The site on this MoaD/ThiS family protein from a Deltaproteobacteria bacterium poses a mixed chemical problem. Its helices display lysines and acidic side chains among hydrophobic ones, while nearby loops expose backbone and a phenylalanine. A binder has to cover the greasy parts while accommodating charges of both signs.

Target sequence: MAIKIKALQPLSEKIGGNKLEMDWSGGTLGDLLSSLIKKNGPELEKELTGEDGSFAYLVSINGKVKRDISAPIQDGDEIFFFTPLGGG

Starting nanobody, numbered sequentially along the chain: QVQLVESGGGLVQAGGSLRLSCAASGFDFRIGLFYWYRQAPGKEREWVAAILAKDDDPRYADSVKGRFTISRDNAKNTVYLQMNSLKPEDTAVYYCNVLLILPELQRRKYWGQGTQVTVSA

A model of the two together, with the target as the first chain:
């Protein structure tokens, strides 16, 4: 299984590109975030979180914004990270 | 209450081995992204290794690759750091850390109190 990840600068610099494919063995949005942070290290963690510990990005799955970490991530899904201030 | 308790530190001669343990409680271990960090006197805390409770694909800092192994036992809610071929440069306080991604995309980090590792020449 594979998924597609899209992001813009500065986040794209931390994950290795503004469009990438990632092998996916199943799981949720929370699982994806943890996996990305593990793979890319503490600089990605800092980029993804604000000073108060909240998540600094919005996430869409196939064009629909998701806020629930239990949201399933399925084969072929397209995941886009963006900011509320129009970083998209 | 989230709690991480490190153990297994001590004094060892260069070339020796130690295994550190991090016993976790107060949260769902299965969602944890676990790290080992270390801090030598007068230096910034540095990342050493990372593992997810849900996978078998650990990550390591270049300085410890091939010598250290992070692992976990999900039944015991425990993360380990097997440290082999120890060098005096590995002397530091070693900290266990967990990152949790919680509902509403909240990120929480919790730290243990640390365990001292001292490697003599």
């Amino acid at each position: 299984m594979a998924i597609k990840i899209k992001a813009l600068q500065p986040l794209s610099e931390k994950i290795g590109g503004n469009k990438l494919e990632m092998d996916w063995s199943g799981g949720t949005l929370g699982d994806l975030l943890s996996s990305l942070i593990k793979k890319n290290g503490p600089e990605l963690e800092k980029e993804l979180t604000g000073e108060d510990g909240s998540f600094a990005y919005l996430v869409s799955i196939n064009g629909k914004v998701k806020r629930d970490i239990s949201a399933p991530i399925q084969d072929g899904d397209e995941i886009f990270f963006f900011t509320p201030l129009g970083g998209g | 209450q989230v709690q991480l308790v490190e153990s297994g530190g001590g004094l060892v001669q260069a070339g020796g081995s130690l295994r550190l343990s991090c016993a976790a409680s107060g949260f769902d271990f299965r969602i944890g992204l676990f790290y080992w960090y270390r801090q030598a006197p007068g230096k910034e805390r540095e990342w050493v290794a990372a593992i997810l409770a849900k996978d078998d694909d650990p990550r390591y800092a270049d300085s410890v690759k091939g010598r250290f192994t992070i692992s976990r036992d999900n039944a015991k809610n425990t993360v380990y750091l097997q440290m082999n071929s120890l060098k005096p440069e590995d002397t530091a306080v070693y900290y266990c850390n967990v990152l949790l991604i919680l509902p509403e995309l909240q990120r929480r980090k919790y730290w243990g109190q640390g365990t001292q590792v001292t490697v003599s020449a």

All structures and effects described here come from computation, not experiment. Each design is built on the best one so far, the baseline, and compared with it.

## Design 1: positions 51, 59 and 103

We begin with p.Ile51Leu/p.Arg59Gln/p.Pro103Leu. Binder Arg59 lies against target Lys38 and Lys39, despite the like charge, while Ile51 and Pro103 only graze target Lys38 and Ile69, respectively. This binder is a weaker predicted hit than the baseline. It has no reliable pose, so we cannot tell which swap is responsible.

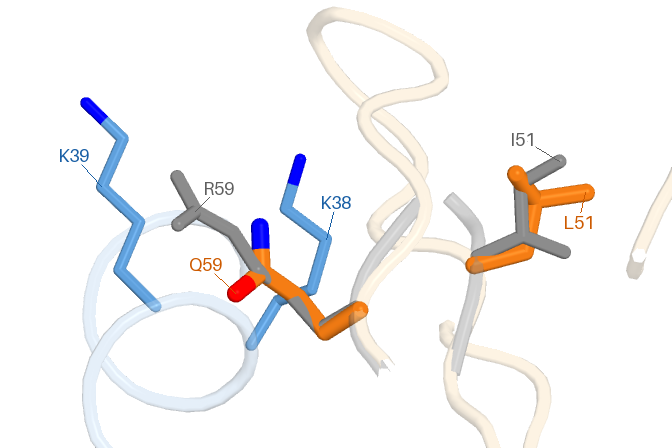
p.Arg59Gln/p.Ile51Leu, overlaid on the earlier pose near target Lys38 and Lys39, with old side chains gray, new ones orange and target residues blue. Each close-up shows one of several predicted models, with close polar atoms joined by dashes; the text goes by what most predictions agree on, which may be fewer bonds.

## Design 2: positions 55 and 103

In p.Asp55Glu/p.Pro103Leu, the same proline swap accompanies a lengthening of binder Asp55, which forms a salt bridge with target Lys38. If both are applied, binding is expected to go down. The placement is again uncertain. Losing proline may loosen CDR3, but the two swaps are not separated here.

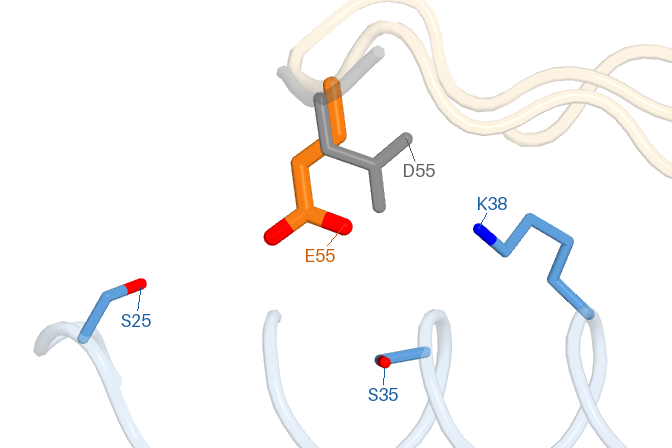
p.Asp55Glu with target Ser25, Ser35 and Lys38.

## Design 3: position 55

p.Asp55Asn keeps the size of that partner for target Lys38 but removes its charge. The predicted effect on binding is detrimental. No trustworthy pose emerges, though a lone swap suggests that negative charge helps here.

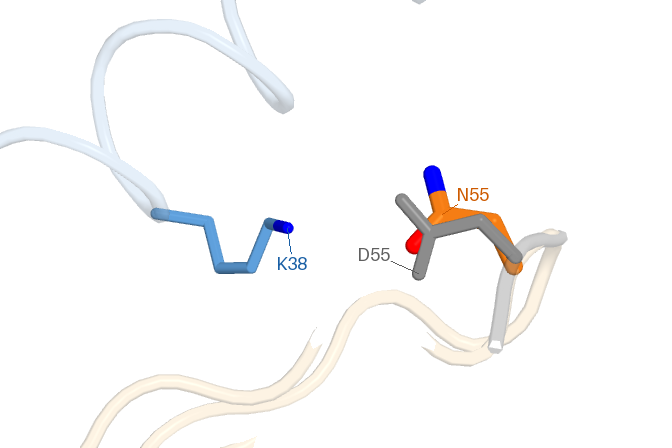
p.Asp55Asn beside target Lys38.

## Design 4: positions 50 and 57

p.Ala50Gln/p.Asp57Lys changes two more neighbors of target Lys38. Binder Ala50 brushes it, and Asp57 holds it by a salt bridge and a backbone hydrogen bond. Against the baseline, the variant is predicted to bind more weakly. Its pose is unresolved; repulsion between lysines is plausible, as is crowding by glutamine.

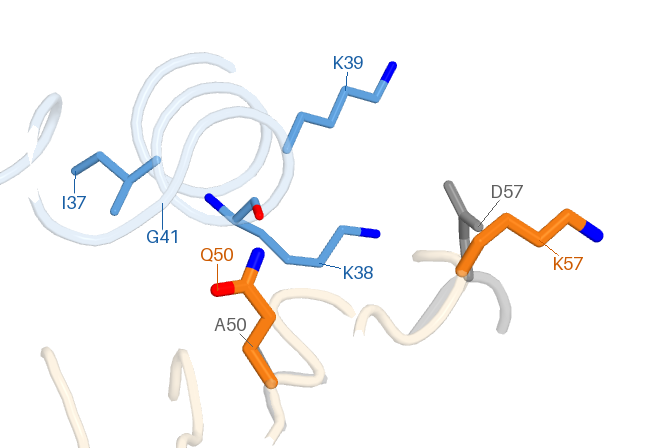
p.Asp57Lys/p.Ala50Gln, overlaid on the earlier pose near target Ile37, Lys38, Lys39 and Gly41.

## Design 5: positions 33, 52 and 103

Next comes p.Leu33Met/p.Leu52Phe/p.Pro103Phe. Binder Leu33 rests on target Ile37 and Lys38, Leu52 on target Ser34, Ser35 and Lys38, and Pro103 just reaches target Ile69. Once these swaps are introduced, the modelled interaction weakens. Without a dependable pose, excess bulk is only a guess.

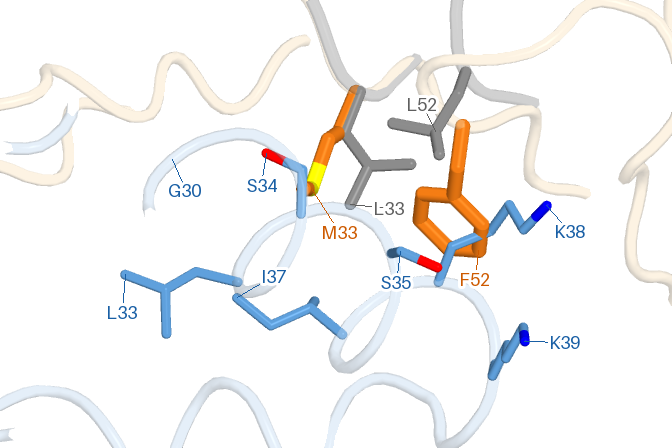
p.Leu33Met/p.Leu52Phe, overlaid on the earlier pose near target Ser34, Ser35, Ile37 and Lys38.

## Design 6: position 107

p.Arg107Leu replaces a well-connected CDR3 residue. The arginine pairs with target Glu45, packs and hydrogen-bonds against target Thr49, and makes a backbone hydrogen bond to target Gly53. When the swap is introduced, predicted binding improves greatly, and this becomes the baseline.

Leucine keeps the backbone bond and the Thr49 packing and adds target Phe55, while binder Gln106 settles against target Ser54. Covering this patch with a nonpolar side chain seems worth more than a salt bridge, whose partners must shed water to meet.

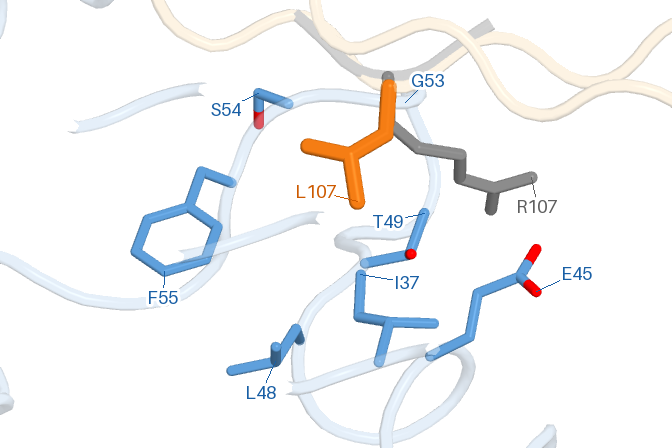
p.Arg107Leu among target Glu45, Thr49, Gly53, Ser54 and Phe55.

## Design 7: positions 33 and 103

p.Leu33Phe/p.Pro103Lys alters the binder leucine on target Ile37 and Lys38 and the proline, which now packs against target Ile69. This binder is a far weaker predicted hit. It cannot be placed with confidence, and either the ring or the new charge could be at fault.

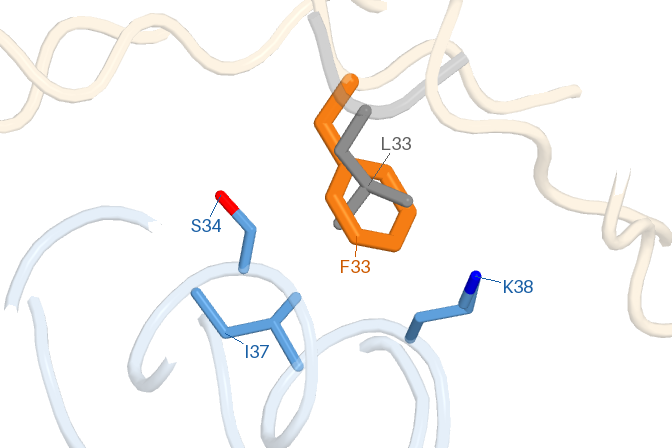
p.Leu33Phe with target Ser34, Ile37 and Lys38.

## Design 8: positions 54 and 101

p.Lys54Asp/p.Ile101Phe reverses the charge paired with target Asp31 and enlarges the side chain covering target Leu33 and Ser34. With both applied, binding is expected to fall sharply. No convincing pose remains. Two facing aspartates could repel, and phenylalanine may not fit against the helix.

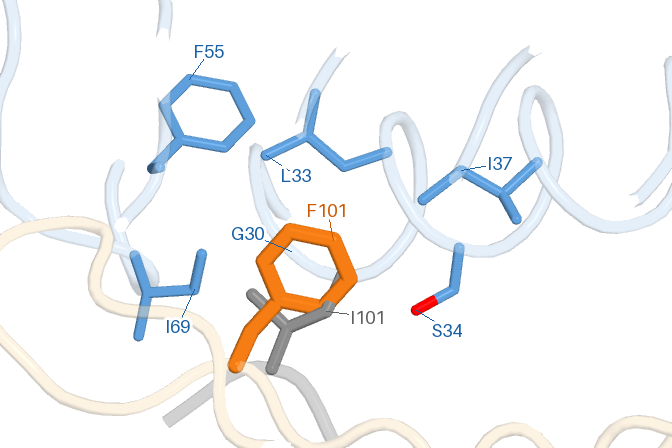
p.Ile101Phe near target Leu33, Ser34, Ile37, Phe55 and Ile69.

## Design 9: position 57

p.Asp57Trp removes a carboxylate from the binder residue that grips target Lys38 by both charge and backbone. The computed effect is strongly detrimental. The backbone bond survives and the salt bridge goes, while binder Arg59 no longer sits close to that lysine's charge. Lost charge, added bulk or both could explain the drop.

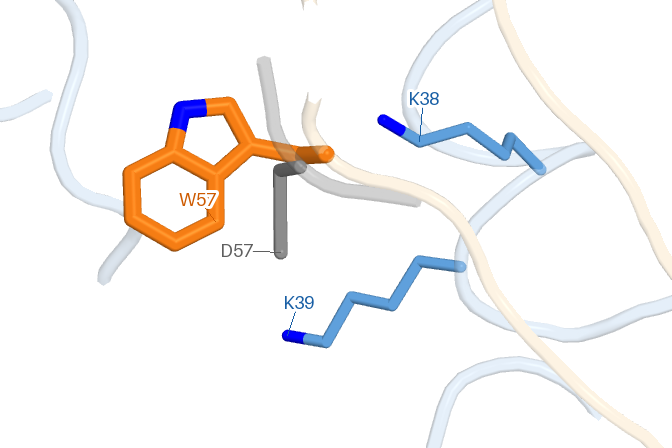
p.Asp57Trp beside target Lys38 and Lys39.

## Design 10: position 99

p.Leu99Ala trims a binder side chain lying on target Ile37 and Glu45. The variant is predicted to bind more weakly than the baseline. Alanine scarcely reaches Glu45, and binder Leu107 gains contact with that glutamate while losing target Phe55. Leu99 probably both fills space and supports its neighbor.

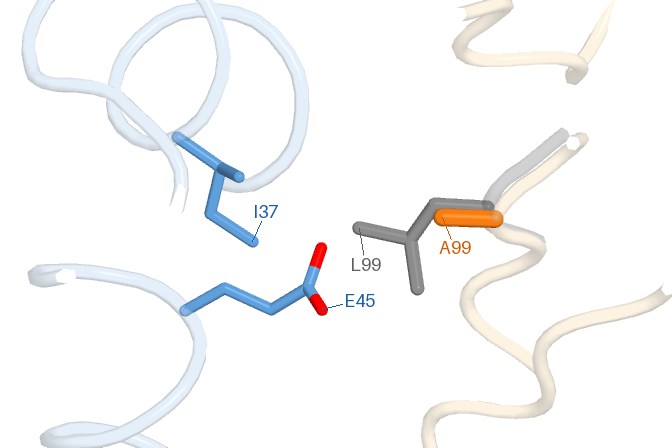
p.Leu99Ala with target Ile37 and Glu45.

## Design 11: positions 35, 52 and 105

p.Tyr35Lys/p.Leu52Asp/p.Leu105Met spans all three CDRs. Binder Tyr35 skims target Ile37 and Glu45, and Leu52 covers target Ser34, Ser35 and Lys38. Binder Leu105 contacts target Phe55, Arg67 and Ile69, with a backbone bond to Phe55. Once these swaps are introduced, the modelled interaction strengthens, and all three are carried forward.

Binder Lys35 pairs with target Glu45, and binder Asp52 with target Lys38. The longer Met105 keeps leucine's contacts and also reaches target Leu29. Meanwhile, binder Asp57 loses its salt bridge and Lys109 its packing on Glu45. Better charge pairing and deeper packing could both contribute, but no swap is isolated.

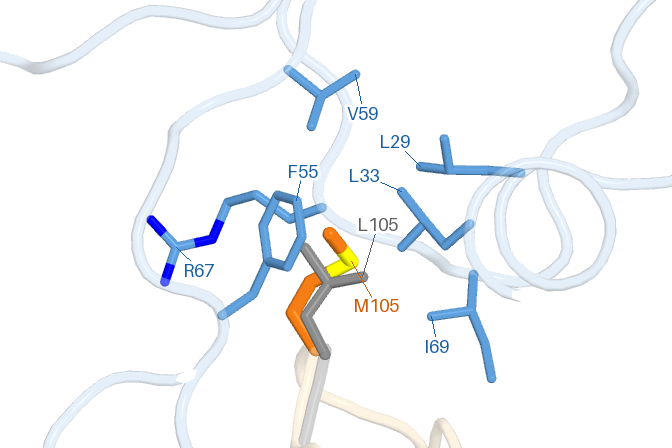
p.Leu105Met among target Leu29, Phe55, Arg67 and Ile69.

## Design 12: position 33

p.Leu33Phe now appears alone, at the binder's contact with target Ile37 and Lys38. When it is introduced, predicted binding declines steeply. The ring touches both residues, and binder Asp56 gains a salt bridge to Lys38, but binder Leu99 loses Ile37. The larger side chain apparently disturbs the packing around it.

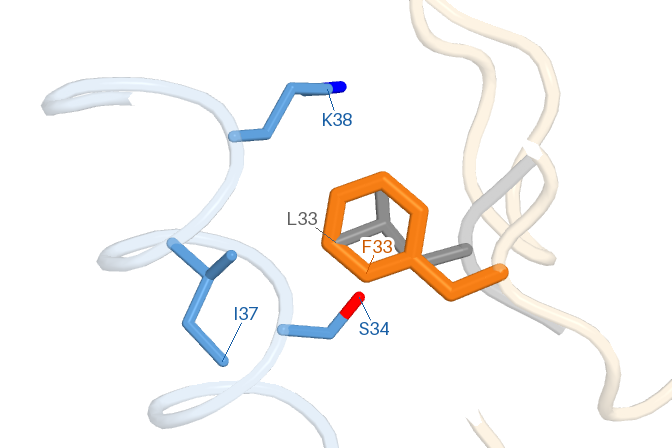
p.Leu33Phe against target Ser34, Ile37 and Lys38.

## Design 13: positions 54, 99 and 101

In p.Lys54Arg/p.Leu99Tyr/p.Ile101Leu, the outgoing lysine touches target Asp31 and hydrogen-bonds to the backbone of target Gly26. Binder Leu99 covers target Ile37 and Glu45, and Ile101 covers target Leu33 and Ser34. This binder is a much weaker predicted hit. There is no secure pose to inspect; tyrosine may overfill its space, but the other swaps cannot be cleared.

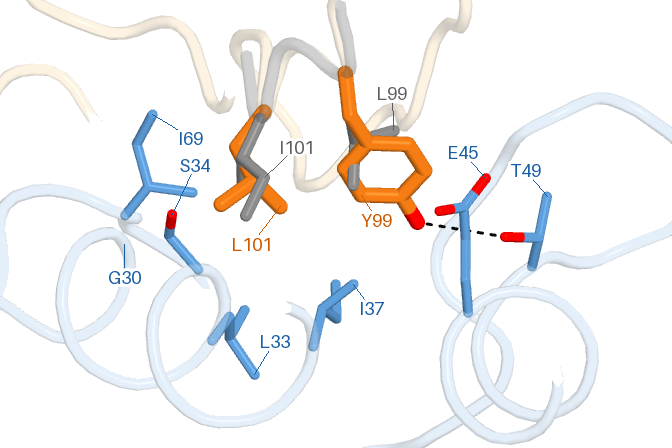
p.Ile101Leu/p.Leu99Tyr near target Leu33, Ser34, Ile37 and Glu45.

## Design 14: position 55

p.Asp55Glu, this time alone, extends the binder acid paired with target Lys38. If it is applied, binding is expected to stay roughly flat, and the baseline stands. Glutamate makes no lasting target contact. That salt bridge thus seems dispensable here, perhaps because binder Asp52 also serves the lysine.

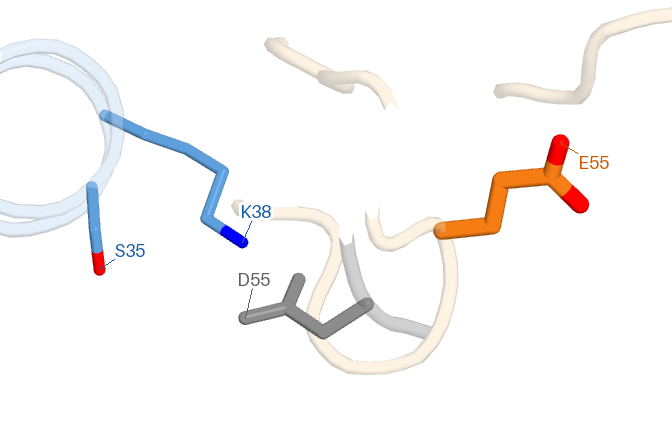
p.Asp55Glu near target Ser35 and Lys38.

## Design 15: positions 55 and 57

p.Asp55Asn/p.Asp57Phe neutralizes two binder acids, the first salt-bridged to target Lys38 and the second bonded to it through backbone. The predicted effect is severely detrimental. Asparagine hardly meets the lysine, while phenylalanine retains the backbone bond. Since Asp57 already lacks its salt bridge, ring bulk or the loop's reduced negative charge may matter more than any one ion pair.

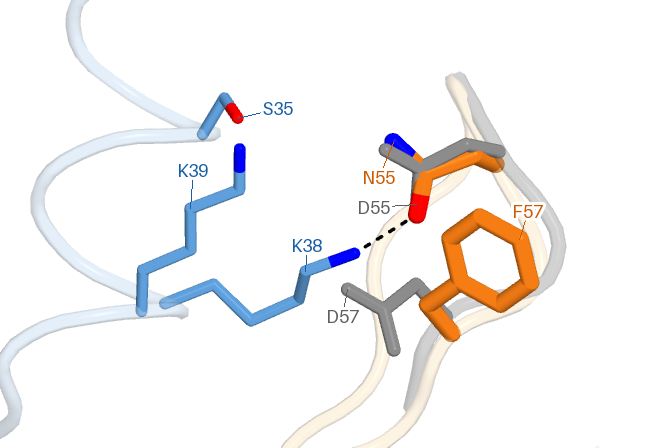
p.Asp55Asn/p.Asp57Phe with target Ser35, Lys38 and Lys39.

## Design 16: positions 52 and 109

p.Asp52Val/p.Lys109Ser replaces a binder aspartate that packs and pairs with target Lys38, and a lysine that only grazes target Glu45. This variant is predicted to bind more tightly, and both swaps enter the baseline.

Valine gives up the salt bridge but packs on target Ser34 as well as Lys38, while serine remains marginal at Glu45. A compact nonpolar group may suit this helix face, although the serine's share is unknown.

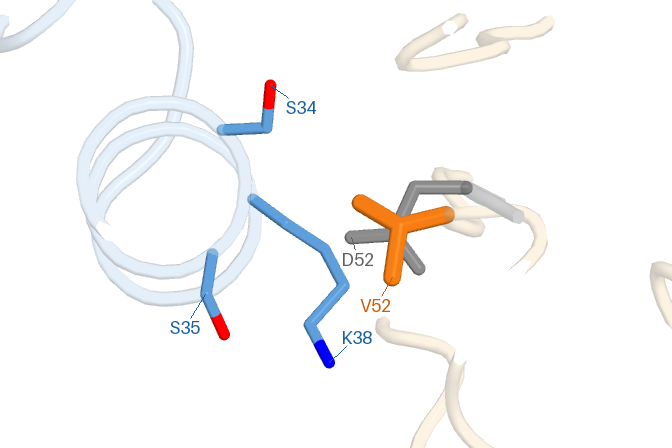
p.Asp52Val against target Ser34, Ser35 and Lys38.

## Design 17: positions 52, 57 and 105

p.Val52Tyr/p.Asp57Glu/p.Met105Ser changes that valine on target Ser34 and Lys38, the aspartate bonded to Lys38 through backbone, and the methionine among target Leu29, Phe55, Arg67 and Ile69. Once these are introduced, the modelled interaction weakens greatly. The pose is indeterminate. Serine would likely leave the hydrophobic pocket unfilled, and tyrosine might crowd the helix.

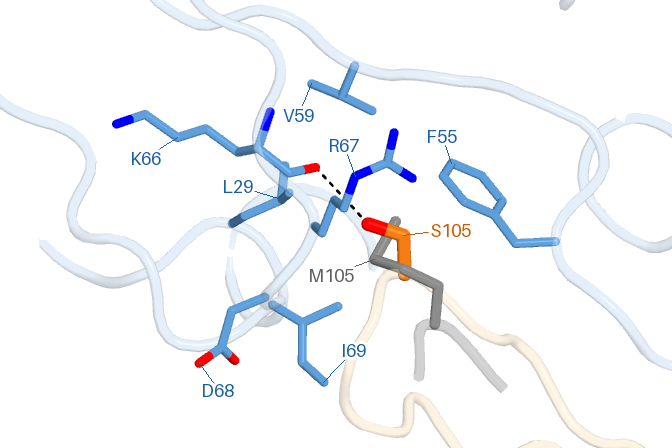
p.Met105Ser among target Leu29, Phe55, Arg67 and Ile69.

## Design 18: position 108

p.Arg108Ser shortens a binder residue that only skirts target Asp52 and Gly53. When it is introduced, predicted binding holds about steady, so the swap is not kept. Serine has no persistent target contact, and binder Leu107 picks up target Leu48. Position 108 appears peripheral.

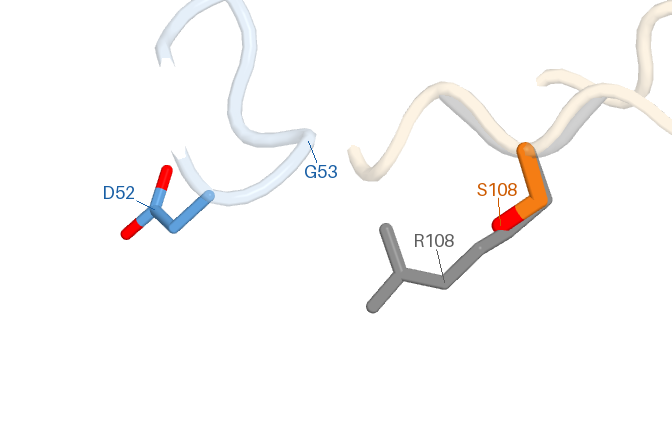
p.Arg108Ser near target Asp52 and Gly53.

## What this target wants

The best overall is design 16, which carries p.Tyr35Lys/p.Leu52Val/p.Leu105Met/p.Arg107Leu/p.Lys109Ser. It has a confidently modelled interface and is predicted to bind far better than the start.

Final sequence: QVQLVESGGGLVQAGGSLRLSCAASGFDFRIGLFKWYRQAPGKEREWVAAIVAKDDDPRYADSVKGRFTISRDNAKNTVYLQMNSLKPEDTAVYYCNVLLILPEMQLRSYWGQGTQVTVSA

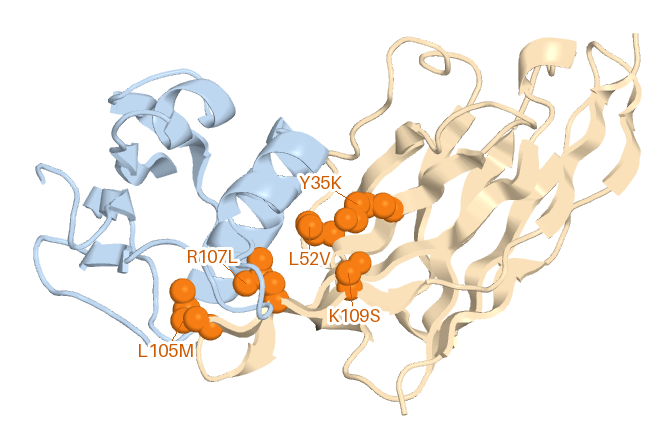
The final complex, with the target pale blue, the binder pale orange and side chains that differ from the start as orange spheres.

The predictions favor well-fitted aliphatic side chains across the center. Binder Leu33 and Leu99 cover target Ile37, while Val52 and Ile101 lie along the same helix. Binder Met105 and Leu107 flank target Phe55, with backbone bonds to target Phe55 and Gly53, respectively. Leucine at 107 is the clearest single gain.

Around this core, the favored design places binder Lys35 by target Glu45, Lys54 by target Asp31, and acids at 55 and 57 near target Lys38, though individual salt bridges can be spared. The predictions argue against rings at binder positions 33 and 57, shrinking Leu99 and neutralizing Asp55. Rings at 52, 99 and 101, charge reversals at 54 and 57, serine at 105 and replacing Pro103 also look unfavorable, but appear only alongside other swaps.